# Fitting a nanobody to a Bacillus DNA-binding protein

A phenylalanine sits beside a lysine on one strand of the target, a DNA-binding protein from Bacillus, offering a binder an oily ring next to a positive charge.

Target sequence: MTKFEFKNQEELGSFLMDEVLTRQEAEMYLNMKKQSFPRSLKKEKIRPFKTSGKTQLFLKSDLRPYKEELETELKKYNPNHDE

Starting nanobody: QVQLQESGGGLVQAGGSLRLSCAASGSIADIDVMGWYRQAPGKEREFVAGIIWEIFLVYADSVKGRFTISRDNAKNTVYLQMNSLKPEDTAVYYCAVGYTVSRRPGLNLAGDEDYWGQGTQVTVSS

Predicted structure:
């Protein structure tokens, strides 16, 4: 498993606030409808980096490529989506 | 409720090594942060090392390169491997654990963890 070592507690704290997303936050970051998120998980388009009990955690950096893919696909089928 | 038991402290010569262990028991399912702090006589308690989910690590500058934190989730135990020990490492070492993810925006590693051990003495002689 990849490990991340931080310079100090402040850097780690900022990283956790900025880069680690709960499932609900990941849904918002990807701008997904509720039904789409479970489907993306089953298709392994997105994967949590940690699951603890019922909690799923995601890295924004892991989600960013898929977010770009989704936005490209939306523009293809709905060119006015961003408006 | 969480109970923490530290072990592995003792007397060691400068340049030597010790391995501290801290076993967590009780309602431990959602503990995500585990760490080590120390307090020398006449000084305030200071952060030594922290680990979240076996993945995110941080060390105090004074121990970088000499100490290694690790975590065995199957045993709910955190370890501190202390190498190249110096007399200034002499202190009571405390294990602490907490819940980081569920406490937004109160996510904090500043020594206000939810549960603390009783401490184990480490003494490094010259």
């Amino acid at each position: 498993m990849t490990k991340f070592e931080f310079k100090n507690q402040e850097e780690l704290g900022s990283f956790l606030m900025d880069e680690v997303l709960t499932r609900q936050e990941a849904e918002m970051y990807l701008n997904m409808k509720k039904q789409s998120f479970p489907r993306s998980l089953k298709k392994e388009k997105i994967r949590p980096f940690k699951t603890s009990g019922k909690t799923q955690l995601f890295l924004k950096s892991d989600l960013r490529p898929y977010k770009e893919e989704l936005e490209t696909e939306l523009k293809k089928y709905n060119p006015n989506h961003d408006e | 409720q969480v109970q923490l038991q530290e072990s592995g402290g003792g007397l060691v010569q400068a340049g030597g090594s010790l391995r501290l262990s801290c076993a967590a028991s009780g309602s431990i399912a959602d503990i995500d942060v585990m760490g080590w702090y120390r307090q020398a006589p006449g000084k305030e308690r200071e952060f030594v090392a922290g680990i979240i989910w076996e993945i995110f690590l941080v060390y105090a500058d004074s121990v970088k390169g000499r100490f290694t934190i690790s975590r065995d989730n199957a045993k709910n135990t955190v370890y501190l491997q202390m190498n190249s020990l110096k007399p200034e490492d002499t202190a009571v070492y405390y294990c602490a654990v907490g819940y980081t993810v569920s406490r937004r925006p109160g996510l904090n590693l500043a020594g206000d963890e939810d549960y603390w051990g009783q401490g184990t003495q480490v003494t490094v002689s010259s």

All structures and binding effects here come from computation, not measurement. Numbering is sequential along each chain, not an antibody scheme. Every swap is in the binder, whose binding loops are CDR1, CDR2 and CDR3. Each variant is built from and compared with the reference, the best design so far.

## Variant 1

What happens when CDR2 takes Trp53 to Asp, Glu54 to Asn and Leu57 to Met?

Result: Computed binding goes down sharply. Originally, Trp53 rests against target Phe49, Lys50 and Leu57, Glu54 pairs with target Lys50, and binder Leu57 forms backbone hydrogen bonds with target Phe4 and Phe6. The variant cannot be placed reliably, so the cause is unresolved.

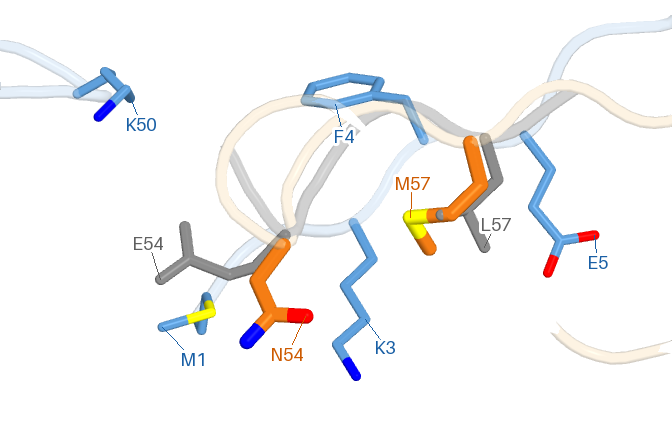
Leu57 to Met and Glu54 to Asn, with old side chains gray, new ones orange and target residues, including Lys3, Glu5 and Lys50, blue. Each close-up shows one of several predicted models, with close polar atoms joined by dashes; the text follows the consensus of the predictions, so the two can differ.

## Variant 2

What does Trp53 to Phe do alone?

Result: Computed binding holds level, and the reference stays. The smaller ring keeps target Leu57 but leaves Phe49 and Lys50, suggesting that either aromatic side chain can serve.

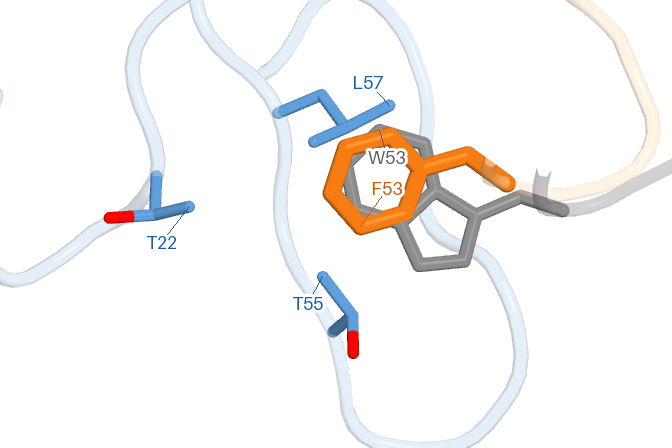
Trp53 to Phe near target Thr22, Thr55 and Leu57, with the old binder overlaid on the new pose.

## Variant 3

How do Glu54 to Pro and Ile55 to Val in CDR2 fare with Ala110 to Asn in CDR3?

Result: The variant is predicted to bind far more weakly. In the reference, Ile55 bonds to the backbone of target Phe4, while Ala110 grazes target Gln9. Proline removes a charge and may distort the neighbouring backbone, but no trustworthy pose emerges to check this.

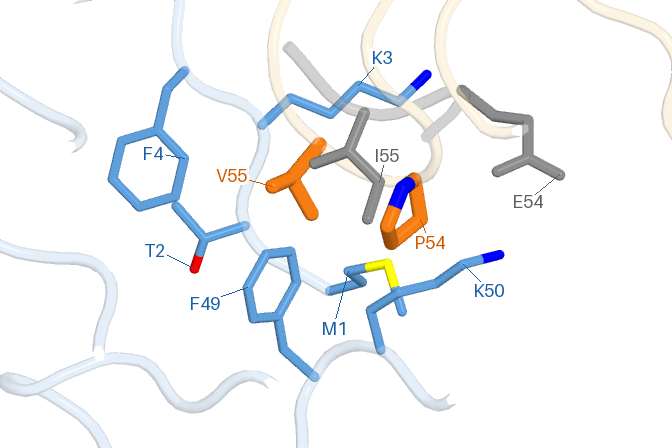
Ile55 to Val and Glu54 to Pro near target Phe4, Phe49 and Lys50.

## Variant 4

What follows from Arg104 to Asn in CDR3?

Result: Predicted binding is about the same, and the swap is not kept. Arginine's salt bridge to target Glu25 and hydrogen bonds to the target backbone at Leu16 and Val20 disappear without replacement, so they apparently add little.

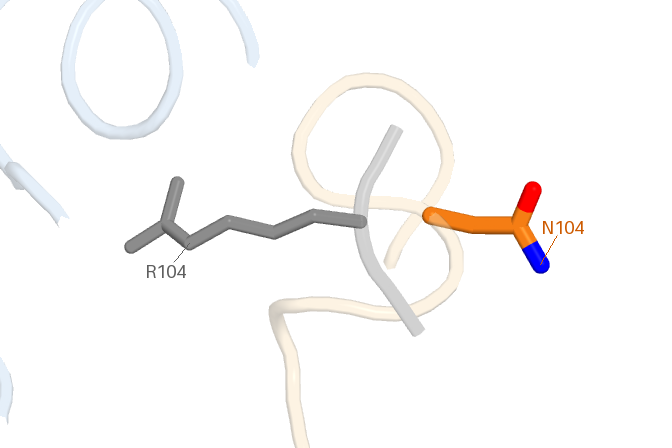
Arg104 to Asn, with the old binder overlaid on the new pose and no target residue close enough to draw.

## Variant 5

How does CDR2 respond to Val58 to Trp?

Result: The swap is predicted to diminish binding. Valine touches target Phe6, Asn8, Gln9 and Leu12; tryptophan retains only Phe6 and Leu12. Binder Phe47 and Ile55 also lose packing, suggesting that the bulky ring displaces its neighbours.

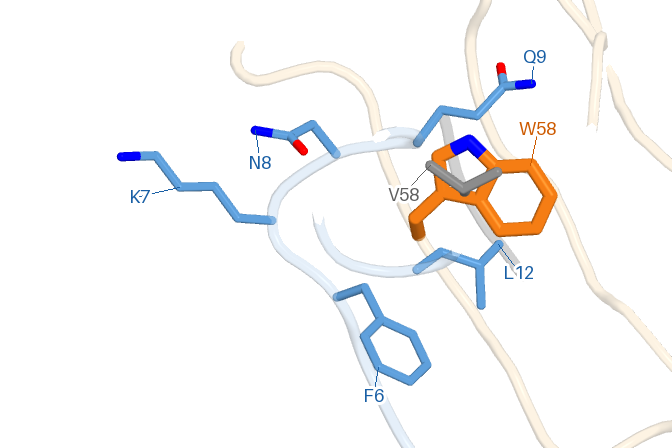
Val58 to Trp near target Phe6, Gln9 and Leu12.

## Variant 6

What if Trp53 to Phe comes with Asp32 to Gln in CDR1 and Glu113 to Met in CDR3?

Result: Computed binding goes up greatly, making this the reference. Phe53 lies against target Leu16, Phe49 and Leu57, Gln32 brushes target Lys50, and position 113 still has no lasting contact. Binder Arg103 gains contacts with target Leu16 and Val20.

Since Phe53 alone changes little, shedding two negative charges near an acid-rich target may contribute, though neither swap is isolated.

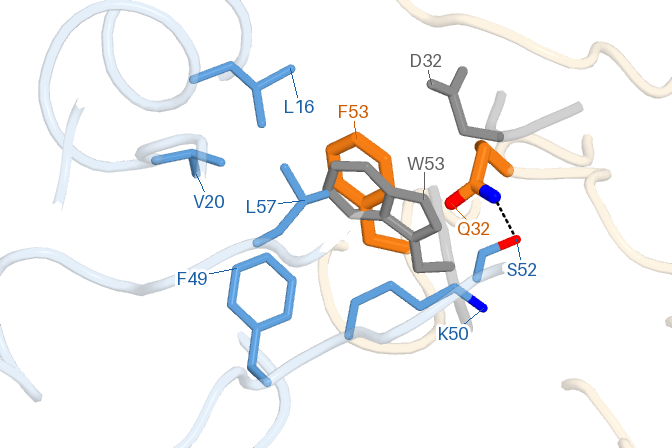
Trp53 to Phe and Asp32 to Gln near target Leu16, Phe49 and Lys50.

## Variant 7

What comes of Ser102 to Pro in CDR3?

Result: This variant is inferior by the score. Serine's faint touch on target Leu16 vanishes, as do binder Val101's packing there and binder Arg104's backbone bond to target Gly13. Proline may reshape the loop, but these losses need not be the cause.

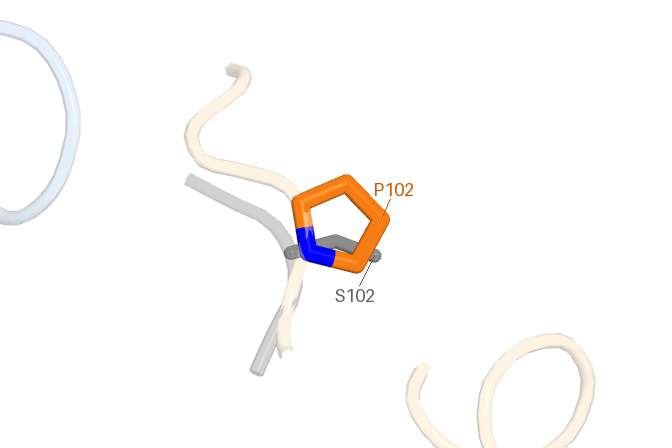
Ser102 to Pro, with no target residue near enough to show.

## Variant 8

Does Ile52 to Val in CDR2 make a difference?

Result: The design is predicted to bind more tightly and becomes the reference. Isoleucine presses on target Leu12, whereas valine, one carbon smaller, only skims Leu12 and Leu16. The contacts do not explain the gain.

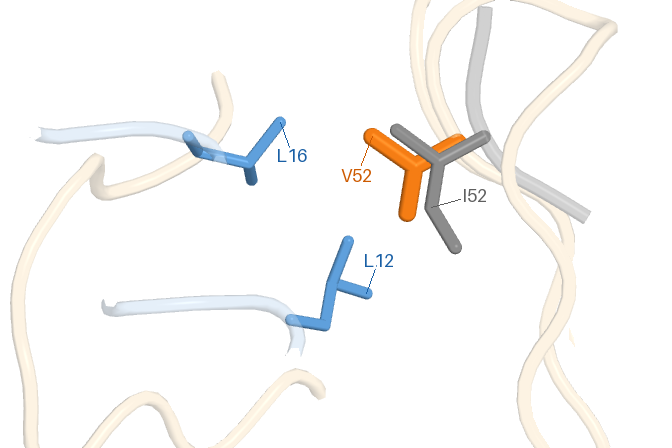
Ile52 to Val beside target Leu12 and Leu16.

## Variant 9

What is the effect of Ile55 to Ser?

Result: Computed binding goes down. Serine keeps the backbone bond to target Phe4 and adds a hydrogen bond to target Thr2, but gives up packing against target Met1, Lys3, Phe4 and Phe49. A polar bond seems a poor exchange for covering this largely oily patch.

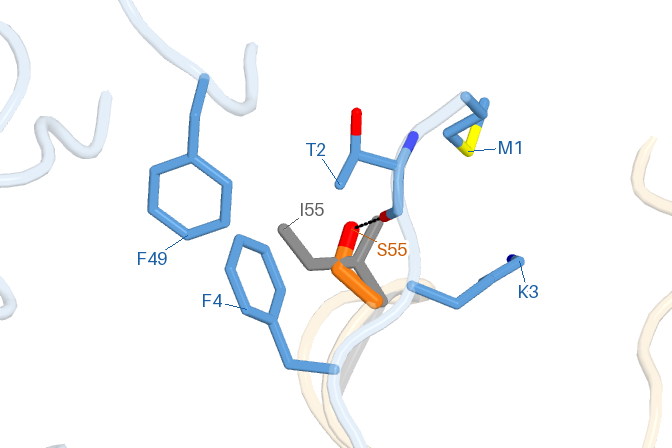
Ile55 to Ser near target Thr2, Phe4 and Phe49.

## Variant 10

How does Phe56 to Tyr in CDR2 combine with Arg103 to Asn and Leu109 to Gly in CDR3?

Result: Together they are predicted to diminish binding greatly. Tyrosine remains among target Phe4, Phe6, Leu12, Phe15, Leu16 and Phe49, but loses Val20. Asn103 drops arginine's contacts, including a salt bridge to target Glu25, and Gly109 nearly releases target Gln9. A hydroxyl in an oily pocket may be costly, but so may either CDR3 loss.

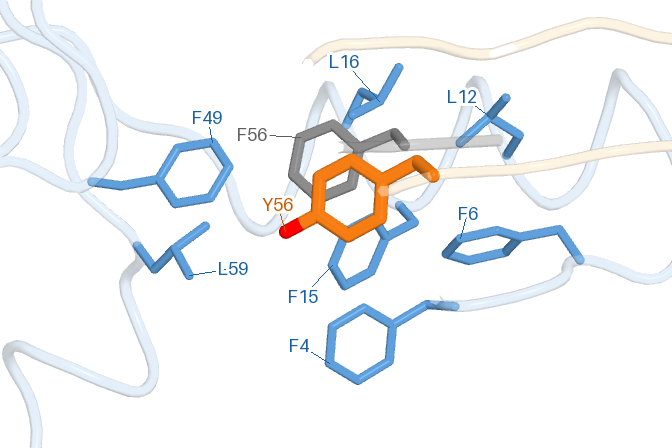
Phe56 to Tyr among target Phe4, Phe6, Phe15 and Phe49.

## Variant 11

What about Asp30 to His in CDR1, plus Ile55 to Tyr and Tyr59 to Arg in CDR2?

Result: The nanobody is predicted to bind more weakly. His30 gains a hydrogen bond to target Ser52, and Arg59 replaces packing with a salt bridge at target Glu5. Tyr55, however, loses packing against target Lys3 and Phe4. Isoleucine may fit better, though the swaps cannot be separated.

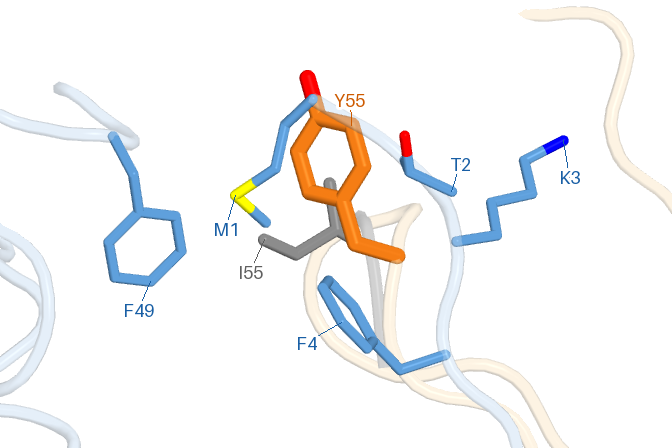
Ile55 to Tyr near target Met1, Phe4 and Phe49.

## Variant 12

How does Arg104 to Asn behave in the present reference?

Result: Computed binding is essentially unchanged, so arginine stays. Both residues bond to target Gly13 through the backbone, which plausibly makes the side chain unimportant.

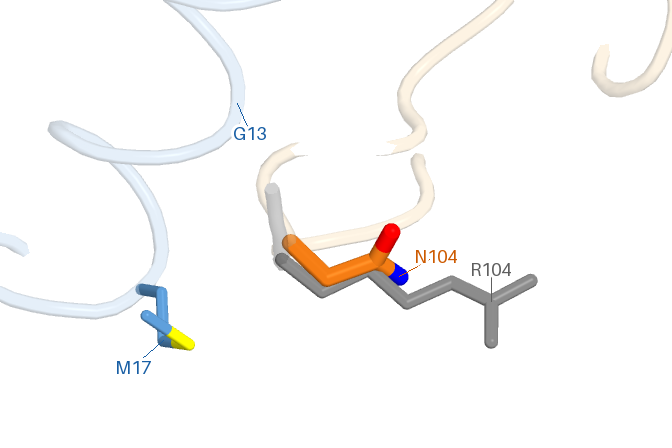
Arg104 to Asn near target Gly13 and Met17.

## Variant 13

Where do Asp30 to Asn, Phe53 to Ile and, in CDR3, Asn108 to Arg lead?

Result: The combination is far inferior by the score. Positions 30 and 108 remain marginal contacts. Ile53 holds target Lys50 and Leu57 but misses Leu16 and Phe49, hinting that a broad ring spans this surface better, although the other swaps may contribute.

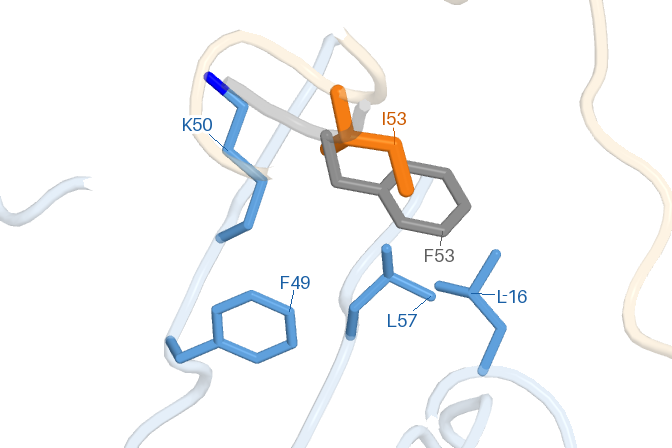
Phe53 to Ile near target Leu16, Phe49, Lys50 and Leu57.

## Variant 14

What does Ser102 to Pro do with binder Val52 in place?

Result: Predicted binding hardly moves, and serine stays. Either residue grazes target Leu16. Binder Arg104 again loses its bond to target Gly13, so that loss alone seems unable to explain variant 7.

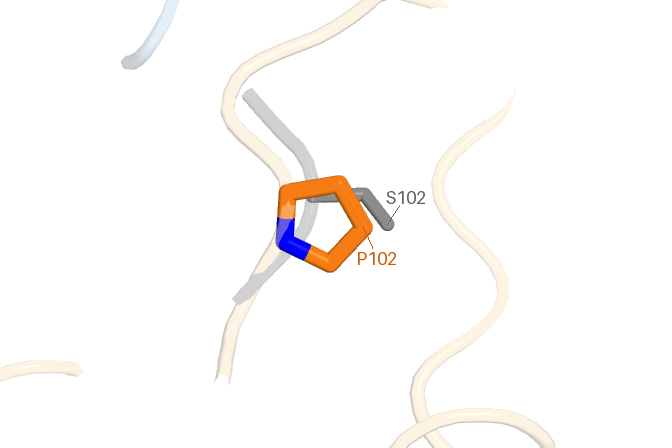
Ser102 to Pro, with no target residue within drawing range.

## Variant 15

What happens with Phe53 to Glu, Tyr59 to His and Arg104 to Thr?

Result: Computed binding goes down steeply. Glu53 forms a salt bridge with target Lys50 but abandons target Leu16 and Phe49. His59 hydrogen-bonds to target Glu5, and Thr104 preserves the backbone bond. The new polar contacts probably cannot repay the lost aromatic packing.

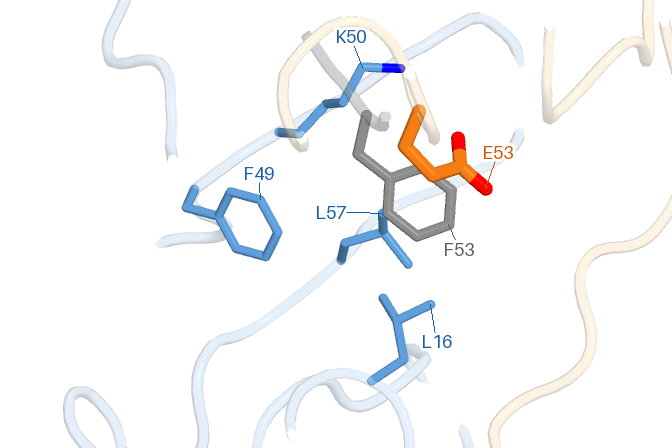
Phe53 to Glu near target Leu16, Phe49 and Lys50.

## Variant 16

Does Gly111 to Glu in CDR3 change anything?

Result: The two designs are about equal by the score, and the reference stands. Neither residue steadily touches the target, so the added charge presumably faces water.

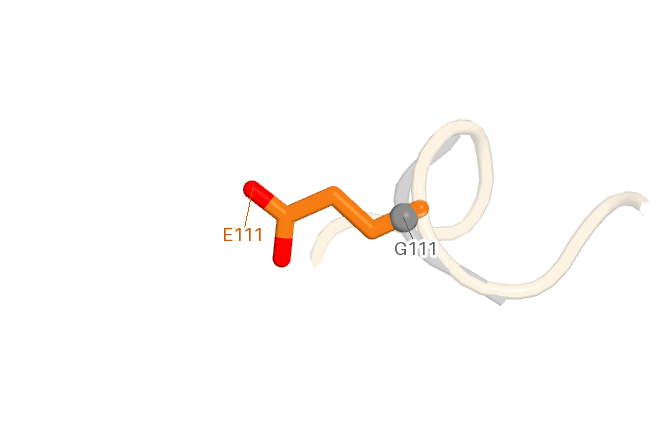
Gly111 to Glu, with no target residue close enough to appear.

## Variant 17

How do Val58 to Ser, Arg103 to Phe and, also in CDR3, Leu107 to Trp fare?

Result: They are predicted to diminish binding. Phe103 lies against target Leu16, Met17 and Val20, and Trp107 extends leucine's reach to target Gln9 and Leu16. Yet arginine's polar bonds are gone, and Ser58 only brushes valine's former partners. These losses may outweigh the added packing.

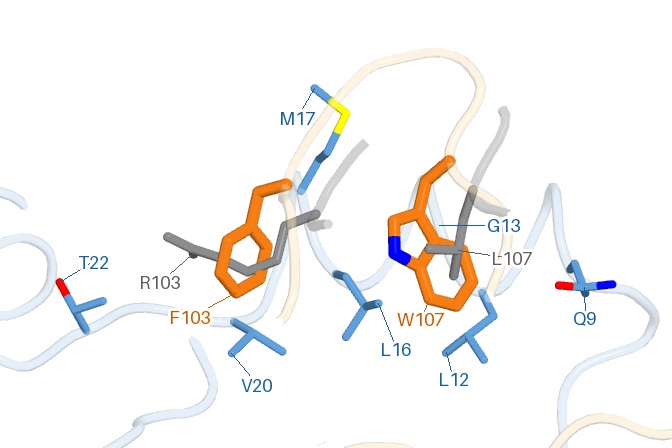
Arg103 to Phe and Leu107 to Trp near target Leu12, Leu16, Met17 and Val20.

## Variant 18

What does Phe53 to Trp, restoring the starting residue, do?

Result: Computed binding stays about level, so phenylalanine remains. Tryptophan keeps the same partners and adds target Val20, while binder Ala29 loses its hydrogen bond to target Ser52. Again, either ring appears to suit.

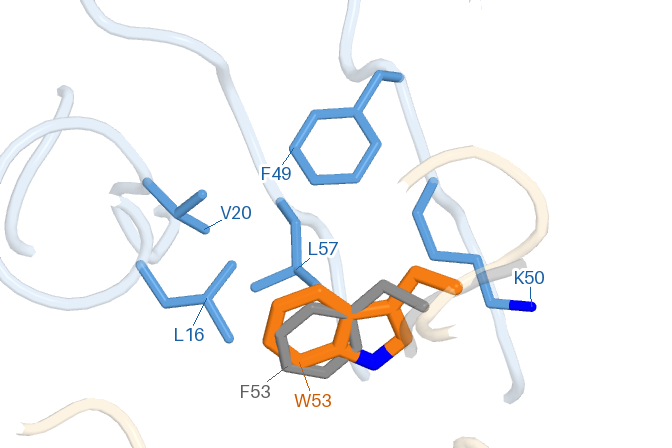
Phe53 to Trp near target Leu16, Val20 and Phe49.

## The final design and what the target wants

The best design is variant 8, carrying Asp32 to Gln, Ile52 to Val, Trp53 to Phe and Glu113 to Met. It is predicted to bind far more tightly than the start, with moderate confidence in the modelled interface.

Final sequence: QVQLQESGGGLVQAGGSLRLSCAASGSIADIQVMGWYRQAPGKEREFVAGIVFEIFLVYADSVKGRFTISRDNAKNTVYLQMNSLKPEDTAVYYCAVGYTVSRRPGLNLAGDMDYWGQGTQVTVSS

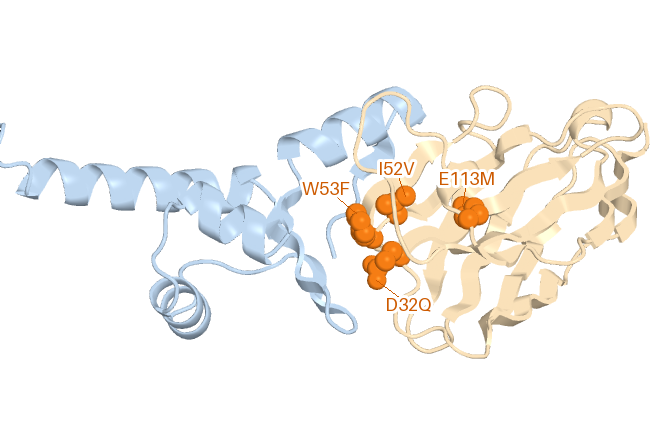
The final complex, with the target pale blue, the binder pale orange and side chains that differ from the start as orange spheres.

The predictions favor a CDR2 that pairs its backbone with target Phe4 and Phe6 and covers the oily surface around target Phe49. That means Phe or Trp at binder position 53, Ile at 55, and compact Val at 52 and 58. Binder Phe56 fills the hydrophobic pocket, Glu54 and Arg103 meet target Lys50 and Glu25 respectively, and binder Leu109 holds target Gln9, though these four are changed only in combinations.

The predictions also favor neutral residues at binder positions 32 and 113, at least together with Phe53, and tolerate Asn at 104 and Glu at 111. They disfavor Ser at 55, Trp at 58 and every combination lacking an aromatic ring at 53, while Pro at 102 is neutral at best. Above all, they argue against trading CDR2's hydrophobic packing for extra polar bonds.